Designing an antibody Fv against HybG

A histidine sits on a loop of HybG, a hydrogenase expression factor from Clostridium, where both chains of an antibody Fv reach it. No experiment stands behind what follows: the structures and all effects on binding are computed.

Target: MCLAVPGEVLKISDCRGVVKVGNLKREVFMHLVPEVKIGQYVLIHAGCAIEIIDEKAAKETLEILRKLSDD

Starting design: VH: EVKLQQSGAELARPGTSVKLSCKASGYTSSINYIQWIKQRPGQGLEWIGAVIIDVGIIRFSQKFKGKATLTADKSSSTAYMQLSSLSSEDSAVYFCARLNLPPGDSSMGFREYWGQGTSVTVSA VL: DIVMTQSQKFMSTSIGDRVSITCKASQNVNKWLAWYQQKPGQSPKLLIYSASNRYTGVPDRFIGSESGTDFTLTISNMQSEDLADYFCQQTYKYPRAFGAGTKLELK

Co-folded model of the target and the binder:
């Protein structure tokens, strides 16, 4: 239904984080998962990190999304 | 103007259930995060749980597991809380509150909006 | 779960005074701490987020500060409209627990 994309947390400052999604960096709000640590993966929706996910699940999701965009 | 409209007061018998609603309206182009807070008469605030309406993710206090069930309807931007097996300890005002994170072009950061509260009275 | 302790249930003060309300977290909350004001019959109102940032529209006399796991809400030059209940809440981990509250009263 709603698209949520995984990203790796690179930096956290002042209720915001910088996450890597593929080759892109995105700034997101961290209010919903403030306990996250640099190097962990999060789901991103509507400019917010909404859930912490494991690295394996994140990479599988990113591969699925990459394949869909190559069609 | 963002508005949270909570359902009306409930008078219920012990052992029954009630379902409370919290509808978000107004400018809502950001994340729809709704949390629920309990306040018994003359007492403090208790965090029950939260739902991210857009994706159906639920966060929940272990204390309320089995007592409260959180659901949401994305199309109407409405969060629901069902309280089951009601007892006198469930008599309280229940607030919903919404975290509003603006869609990137605002310099203001977040906003937080509160509903007016729903009174639940469980009578013997 | 993180426990938030407000050790003073009641505090007496006078108009114009400087009053400090304290809150202690049972573990580190990395500045994810909010303060709320609540008056009878009303919903809570956010005053401070991230331990020290005033929410929009909150007067400058409300000052949030921290030292480790100890948090303080200070009201400089207390006004009559500041008589209320005050709650801290940690917003770092779920469940996002509140303190039990502190009622501010006139002497």
């Amino acid at each position: 239904m709603c698209l949520a994309v995984p990203g790796e947390v690179l930096k956290i400052s002042d209720c915001r984080g910088v996450v890597k999604v593929g080759n892109l960096k995105r700034e997101v709000f961290m209010h919903l998962v403030p306990e996250v640590k640099i190097g962990q993966y999060v789901l991103i929706h509507a400019g917010c990190a909404i859930e912490i996910i494991d690295e394996k699940a994140a990479k599988e999701t990113l591969e699925i999304l990459r394949k869909l965009s190559d069609d | 103007e963002v508005k949270l409209q909570q359902s009306g007061a409930e008078l219920a018998r012990p052992g029954t259930s009630v379902k409370l609603s919290c509808k978000a309206s107004g400018y809502t182009s950001s994340i729809n995060y709704i949390q629920w807070i309990k306040q018994r008469p003359g007492q403090g605030l208790e965090w029950i749980g939260a739902v991210i309406i857009d994706v159906g993710i639920i966060r929940f206090s272990q204390k309320f597991k089995g007592k409260a069930t959180l659901t949401a309807d994305k199309s109407s931007s409405t969060a629901y809380m069902q309280l089951s097996s009601l007892s006198s300890e469930d008599s309280a005002v229940y607030f919903c509150a919404r975290l509003n994170l603006p869609p990137g072009d605002s310099s203001m950061g977040f906003r937080e909006y509160w509903g007016q509260g729903t009174s639940v009275t469980v009578s013997a | 779960d993180i426990v938030m302790t407000q050790s003073q249930k009641f505090m007496s003060t006078s108009i114009g005074d400087r009053v400090s309300i304290t809150c202690k977290a049972s573990q580190n909350v990395n500045k994810w701490l909010a303060w709320y004001q609540q008056k009878p019959g009303q919903s809570p109102k956010l005053l401070i987020y991230s331990a020290s940032n005033r929410y929009t529209g909150v007067p400058d006399r409300f000052i949030g500060s921290e030292s480790g796991t100890d948090f303080t809400l200070t009201i400089s030059n207390m006004q009559s409209e500041d008589l209320a209940d005050y709650f801290c809440q940690q917003t770092y981990k779920y469940p996002r627990a509140f303190g039990a509250g502190t009622k501010l009263e006139l002497k």

Numbering is sequential along each chain. Binder residues are marked heavy or light, and the rest are the target's. At the start, heavy CDR3 and the light chain surround that histidine, H31, and its neighbors from F29 to E35. Heavy CDR2 lies against strand residues H45, I50 and E51. Each design mutates the running best and is compared with it.

What does heavy I52K do in CDR2?

Result: Predicted binding is far weaker. The isoleucine rests against L32 and I50, while the lysine variant cannot be placed reliably on the target. A charge between two hydrophobic side chains is the likely problem.

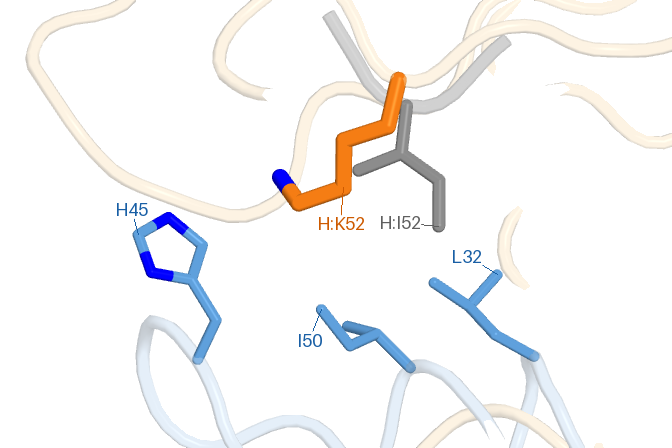
Heavy I52K, overlaid on the earlier pose near L32, H45 and I50, with the old side chain gray, the new one orange and target residues blue. In every panel, a dashed line is a polar contact in that particular model; the text follows the consensus of the predictions, so the two can differ.

How does heavy D54L, in the same loop, fare?

Result: Predicted affinity falls sharply. The aspartate lies against H45, and with leucine the binding arrangement becomes uncertain. The histidine may prefer a polar partner, though no specific bond establishes this.

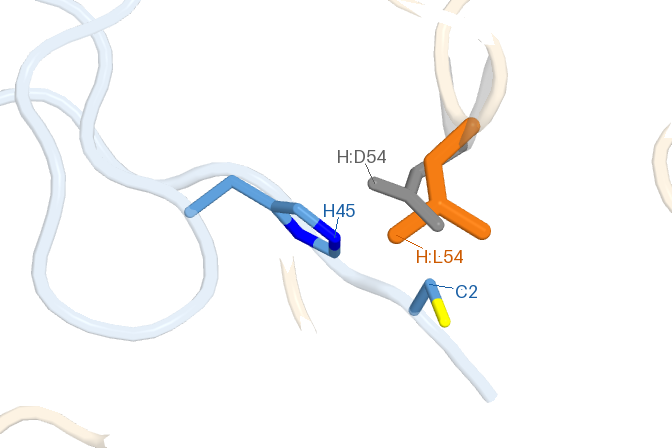
Heavy D54L beside target C2 and H45.

What follows from heavy R59Y, further along CDR2?

Result: The mutation is predicted to improve binding and enters the running best. Tyrosine keeps the hydrogen bond that arginine makes to the I50 backbone. Light R96 gains a hydrogen bond to the L32 backbone, while heavy V55 loses contact with I50. The benefit may come from a subtle reseating of the interface.

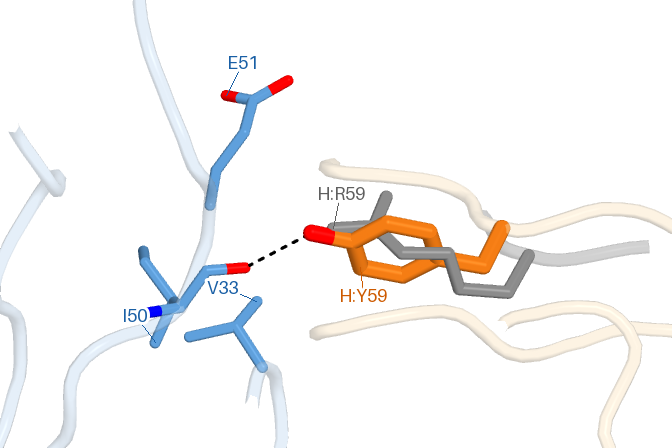
Heavy R59Y with target V33, I50 and E51.

What about heavy P102D in CDR3?

Result: Predicted affinity rises, and the mutation is carried forward. Proline and aspartate both only graze F29, but neighboring heavy P103 now settles against that ring, while heavy I52 loses contact with L32. Removing one of two consecutive prolines may let the loop fit F29 better.

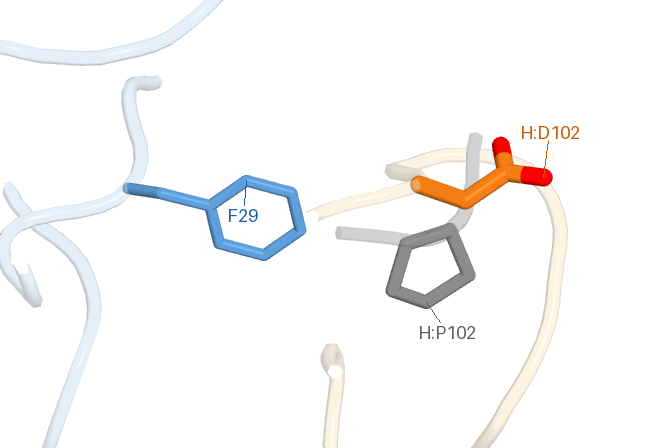
Heavy P102D near target F29.

What happens with heavy L101A, next door?

Result: The design is predicted to bind more weakly. Leucine spans F29, H31 and C48, whereas alanine reaches only F29. Heavy I31, heavy L99 and heavy F110 pick up contacts with A46, H31 and C15 respectively, apparently too little to replace that bridge.

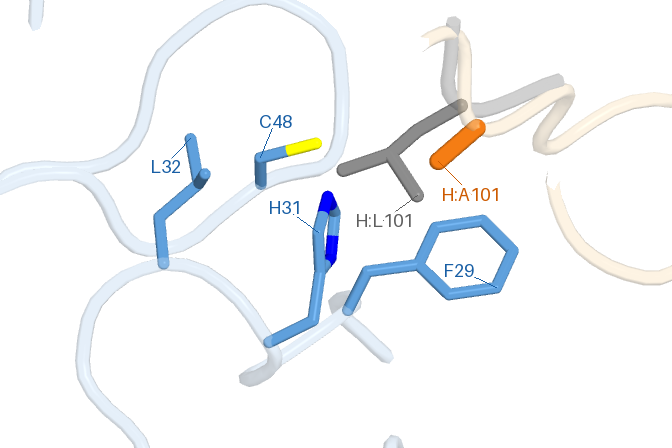
Heavy L101A among target F29, H31, L32 and C48.

How does light Y92H, in CDR3, affect binding?

Result: It is predicted to impair binding severely. Tyrosine lies against P34 and E35, which histidine hardly reaches, and light R96 loses its hydrogen bond to the L32 backbone. Aromatic rings often stack well on proline, and the smaller, more polar ring probably covers this loop poorly.

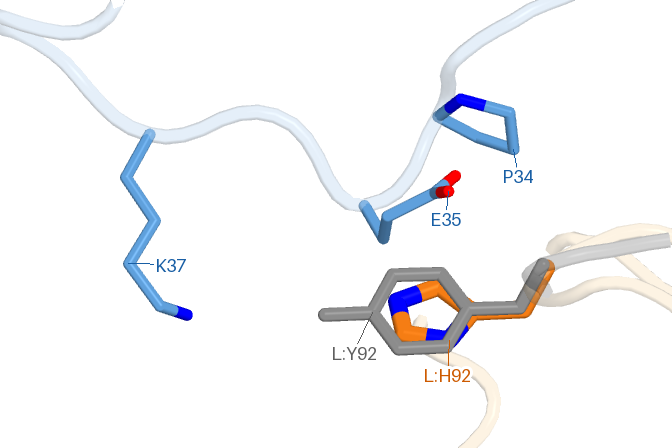
Light Y92H with target P34, E35 and K37.

What does light S50R do in CDR2?

Result: Predicted binding is stronger, and this design becomes the running best. Serine has no lasting contact with the target. Arginine extends to D14 and C15 and forms a salt bridge with D14, so its length and positive charge appear to suit this acidic edge of the site.

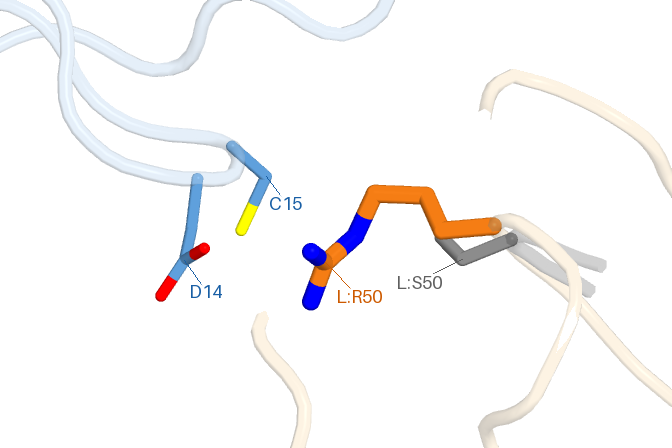
Light S50R beside target D14 and C15.

How does light Y92K compare?

Result: Predicted affinity falls steeply. Lysine still touches E35 but gives up P34, and no salt bridge appears despite the opposite charges. Covering the proline seems to matter more than offering the glutamate a positive partner.

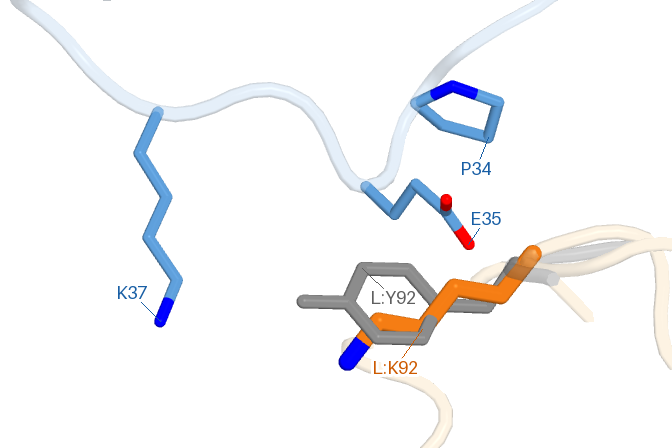
Light Y92K near target P34, E35 and K37.

What is the effect of heavy Y59D?

Result: It is predicted to weaken binding. Aspartate loses the hydrogen bond to the I50 backbone, and heavy I57 comes away from I50 and E51, although heavy V55 regains I50. Unlike arginine or tyrosine, aspartate is short and normally cannot donate a side-chain hydrogen bond, which may explain the loss.

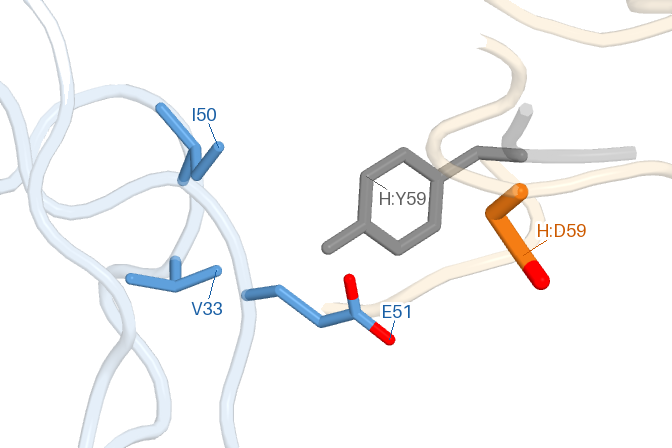
Heavy Y59D with target V33, I50 and E51.

What happens with light Y92I?

Result: Predicted binding is weaker. Isoleucine retains both P34 and E35, so the contacts alone do not explain the drop. A branched side chain may fit this surface less closely than a flat ring.

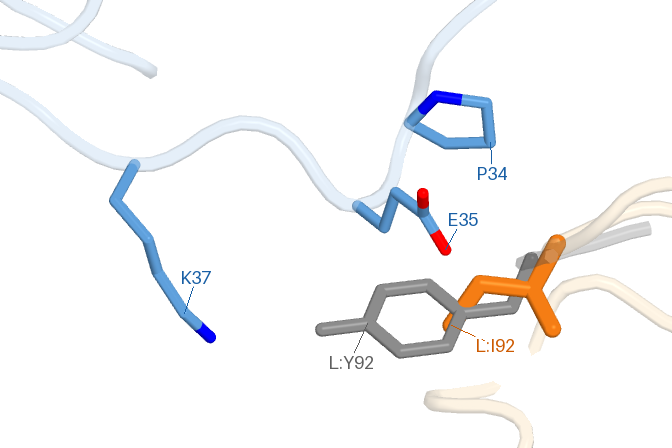
Light Y92I beside target P34, E35 and K37.

What about heavy G109N in CDR3?

Result: Predicted affinity is about the same, and the running best keeps glycine. The glycine only brushes F29 and asparagine makes no persistent contact, so little changes at the interface.

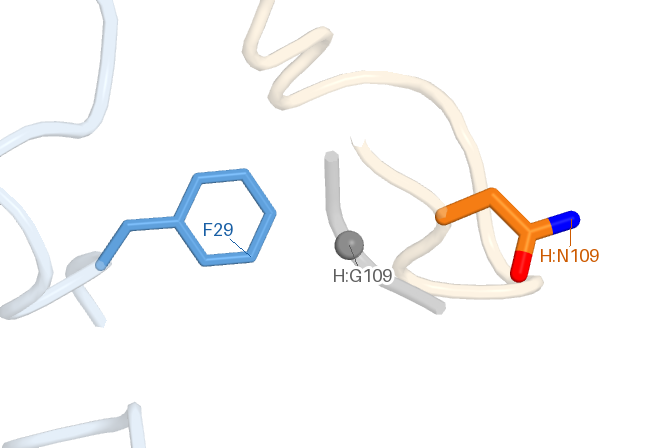
Heavy G109N near target F29.

How does light Y94H, in CDR3, fare?

Result: Predicted binding is essentially unchanged, and tyrosine stays. Tyrosine rests on L32 and hydrogen-bonds to its backbone, while histidine merely skims L32 and E35. The contacts do not explain why this loss is tolerated.

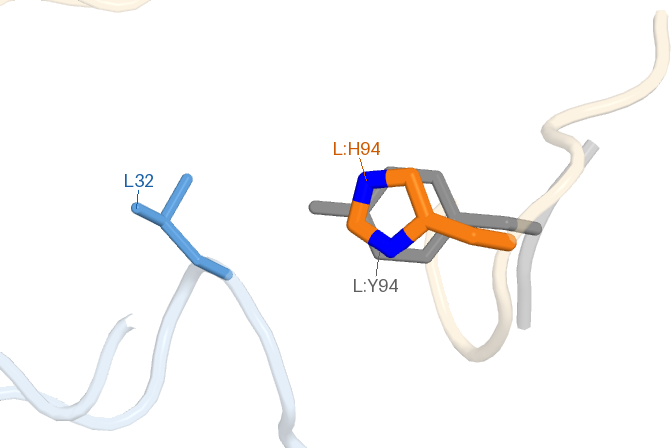
Light Y94H beside target L32.

What does heavy L101A do now that light R50 is present?

Result: It is again predicted to impair binding. Alanine keeps F29 but loses H31 and C48, and heavy I57 leaves E51. Heavy L99 gains contact with H31, as does heavy F110, which also meets C15. These additions still seem a poor substitute for a side chain that fills the space.

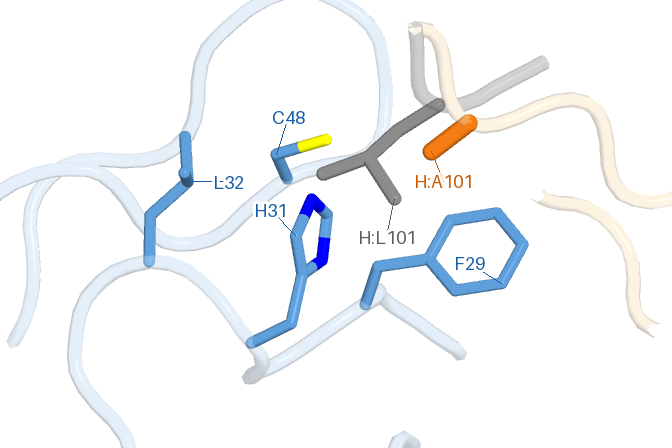
Heavy L101A with target F29, H31, L32 and C48.

What follows from heavy S29D in CDR1?

Result: Predicted affinity holds level, and the mutation is not kept. Serine and aspartate both make only glancing contact with A46, suggesting a peripheral position where the added charge has no partner.

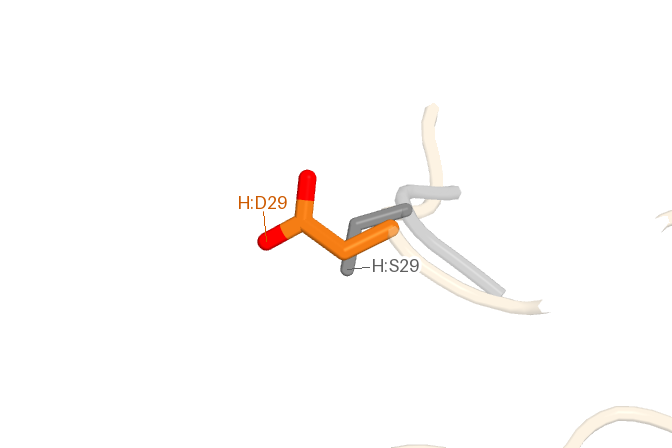
Heavy S29D, with no target residue close enough to be drawn.

What is the effect of light Y94D?

Result: The design is predicted to bind more weakly. Aspartate loses both the packing and the backbone hydrogen bond at L32, while heavy I57 parts from E51 and light K93 from E35. Since histidine is tolerated without that bond, the cost may lie in removing the ring or placing a negative charge near E35.

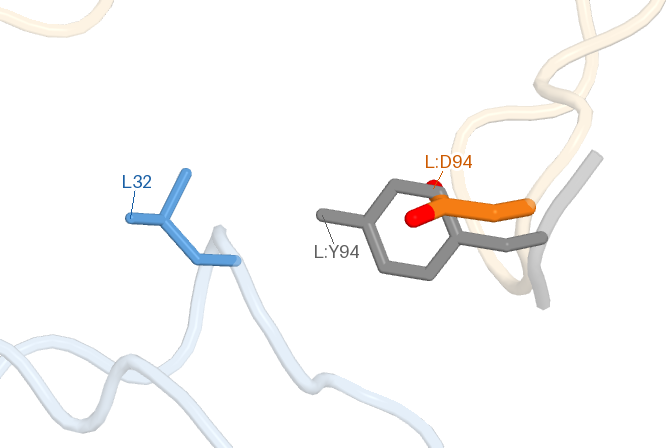
Light Y94D near target L32.

How does heavy L101N compare?

Result: Predicted binding is comparable, and the running best retains leucine. Asparagine keeps F29 and C48 and adds a hydrogen bond to the A46 backbone. It loses H31, which heavy F110 now touches. The extra reach and polar bond plausibly provide compensation that alanine cannot.

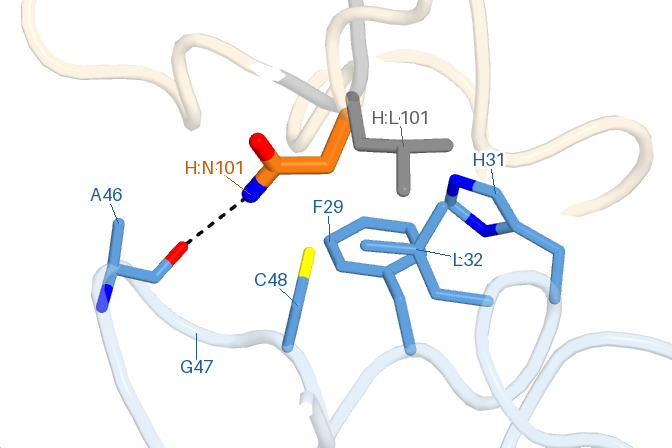
Heavy L101N among target F29, H31, L32, A46, G47 and C48.

What does light Y92N do?

Result: Predicted affinity falls. Asparagine scarcely meets P34 and E35, and the hydrogen bond from light R96 to the L32 backbone disappears. As with histidine, a smaller polar side chain seems to loosen the hold on this target loop.

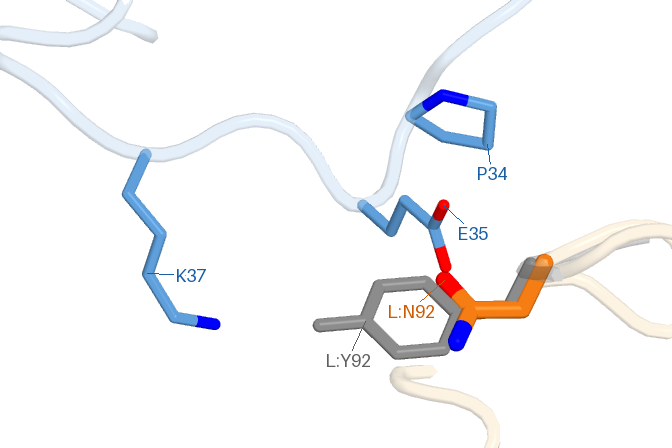
Light Y92N with target P34, E35 and K37.

What happens with heavy I52L?

Result: Predicted binding stays about level, and isoleucine remains. Both side chains rest against I50. Set beside the lysine design, this suggests that hydrophobic character matters more here than exact branching.

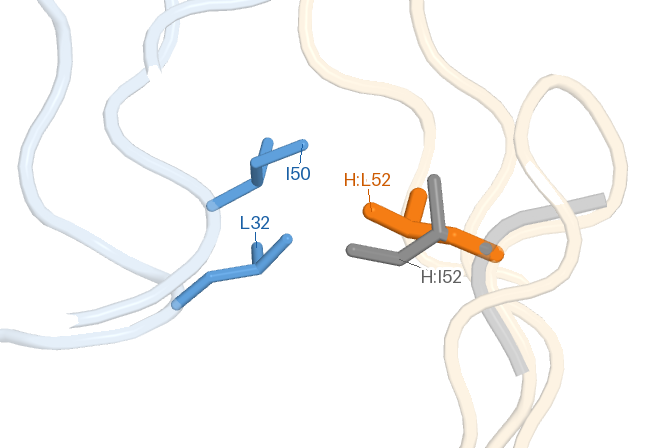
Heavy I52L beside target L32 and I50.

The best design overall carries heavy R59Y/P102D and light S50R. It is predicted to bind far more tightly than the start, and its interface is modelled with confidence.

Final design: VH: EVKLQQSGAELARPGTSVKLSCKASGYTSSINYIQWIKQRPGQGLEWIGAVIIDVGIIYFSQKFKGKATLTADKSSSTAYMQLSSLSSEDSAVYFCARLNLDPGDSSMGFREYWGQGTSVTVSA VL: DIVMTQSQKFMSTSIGDRVSITCKASQNVNKWLAWYQQKPGQSPKLLIYRASNRYTGVPDRFIGSESGTDFTLTISNMQSEDLADYFCQQTYKYPRAFGAGTKLELK

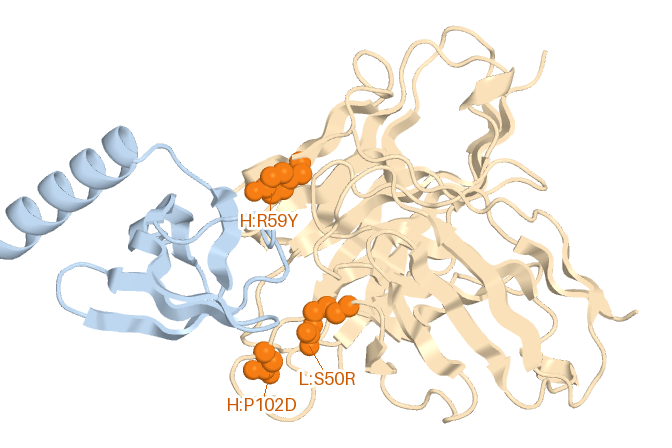
The final complex, with the target pale blue, the binder pale orange and side chains that differ from the start shown as orange spheres.

What does HybG want from a binder? Along its strands, the predictions favor an aliphatic residue at heavy 52 against I50, aspartate at heavy 54 beside H45, and a long hydrogen-bond donor at heavy 59 for the I50 backbone, with tyrosine ahead of arginine. They favor enough reach at heavy 101 to span F29 and C48, from leucine or asparagine. Aspartate is preferred to proline at heavy 102, perhaps because it helps heavy P103 meet F29.

On the target's loops, the predictions favor arginine at light 50 to pair with D14, tyrosine at light 92 over P34 and E35, and tyrosine or histidine at light 94 near L32. Light W32 and light R96 also hold the H31 loop in the model, though neither is varied. The predictions argue against lysine at heavy 52, leucine at heavy 54, alanine at heavy 101, aspartate at heavy 59 or light 94, and every replacement tried for light Y92.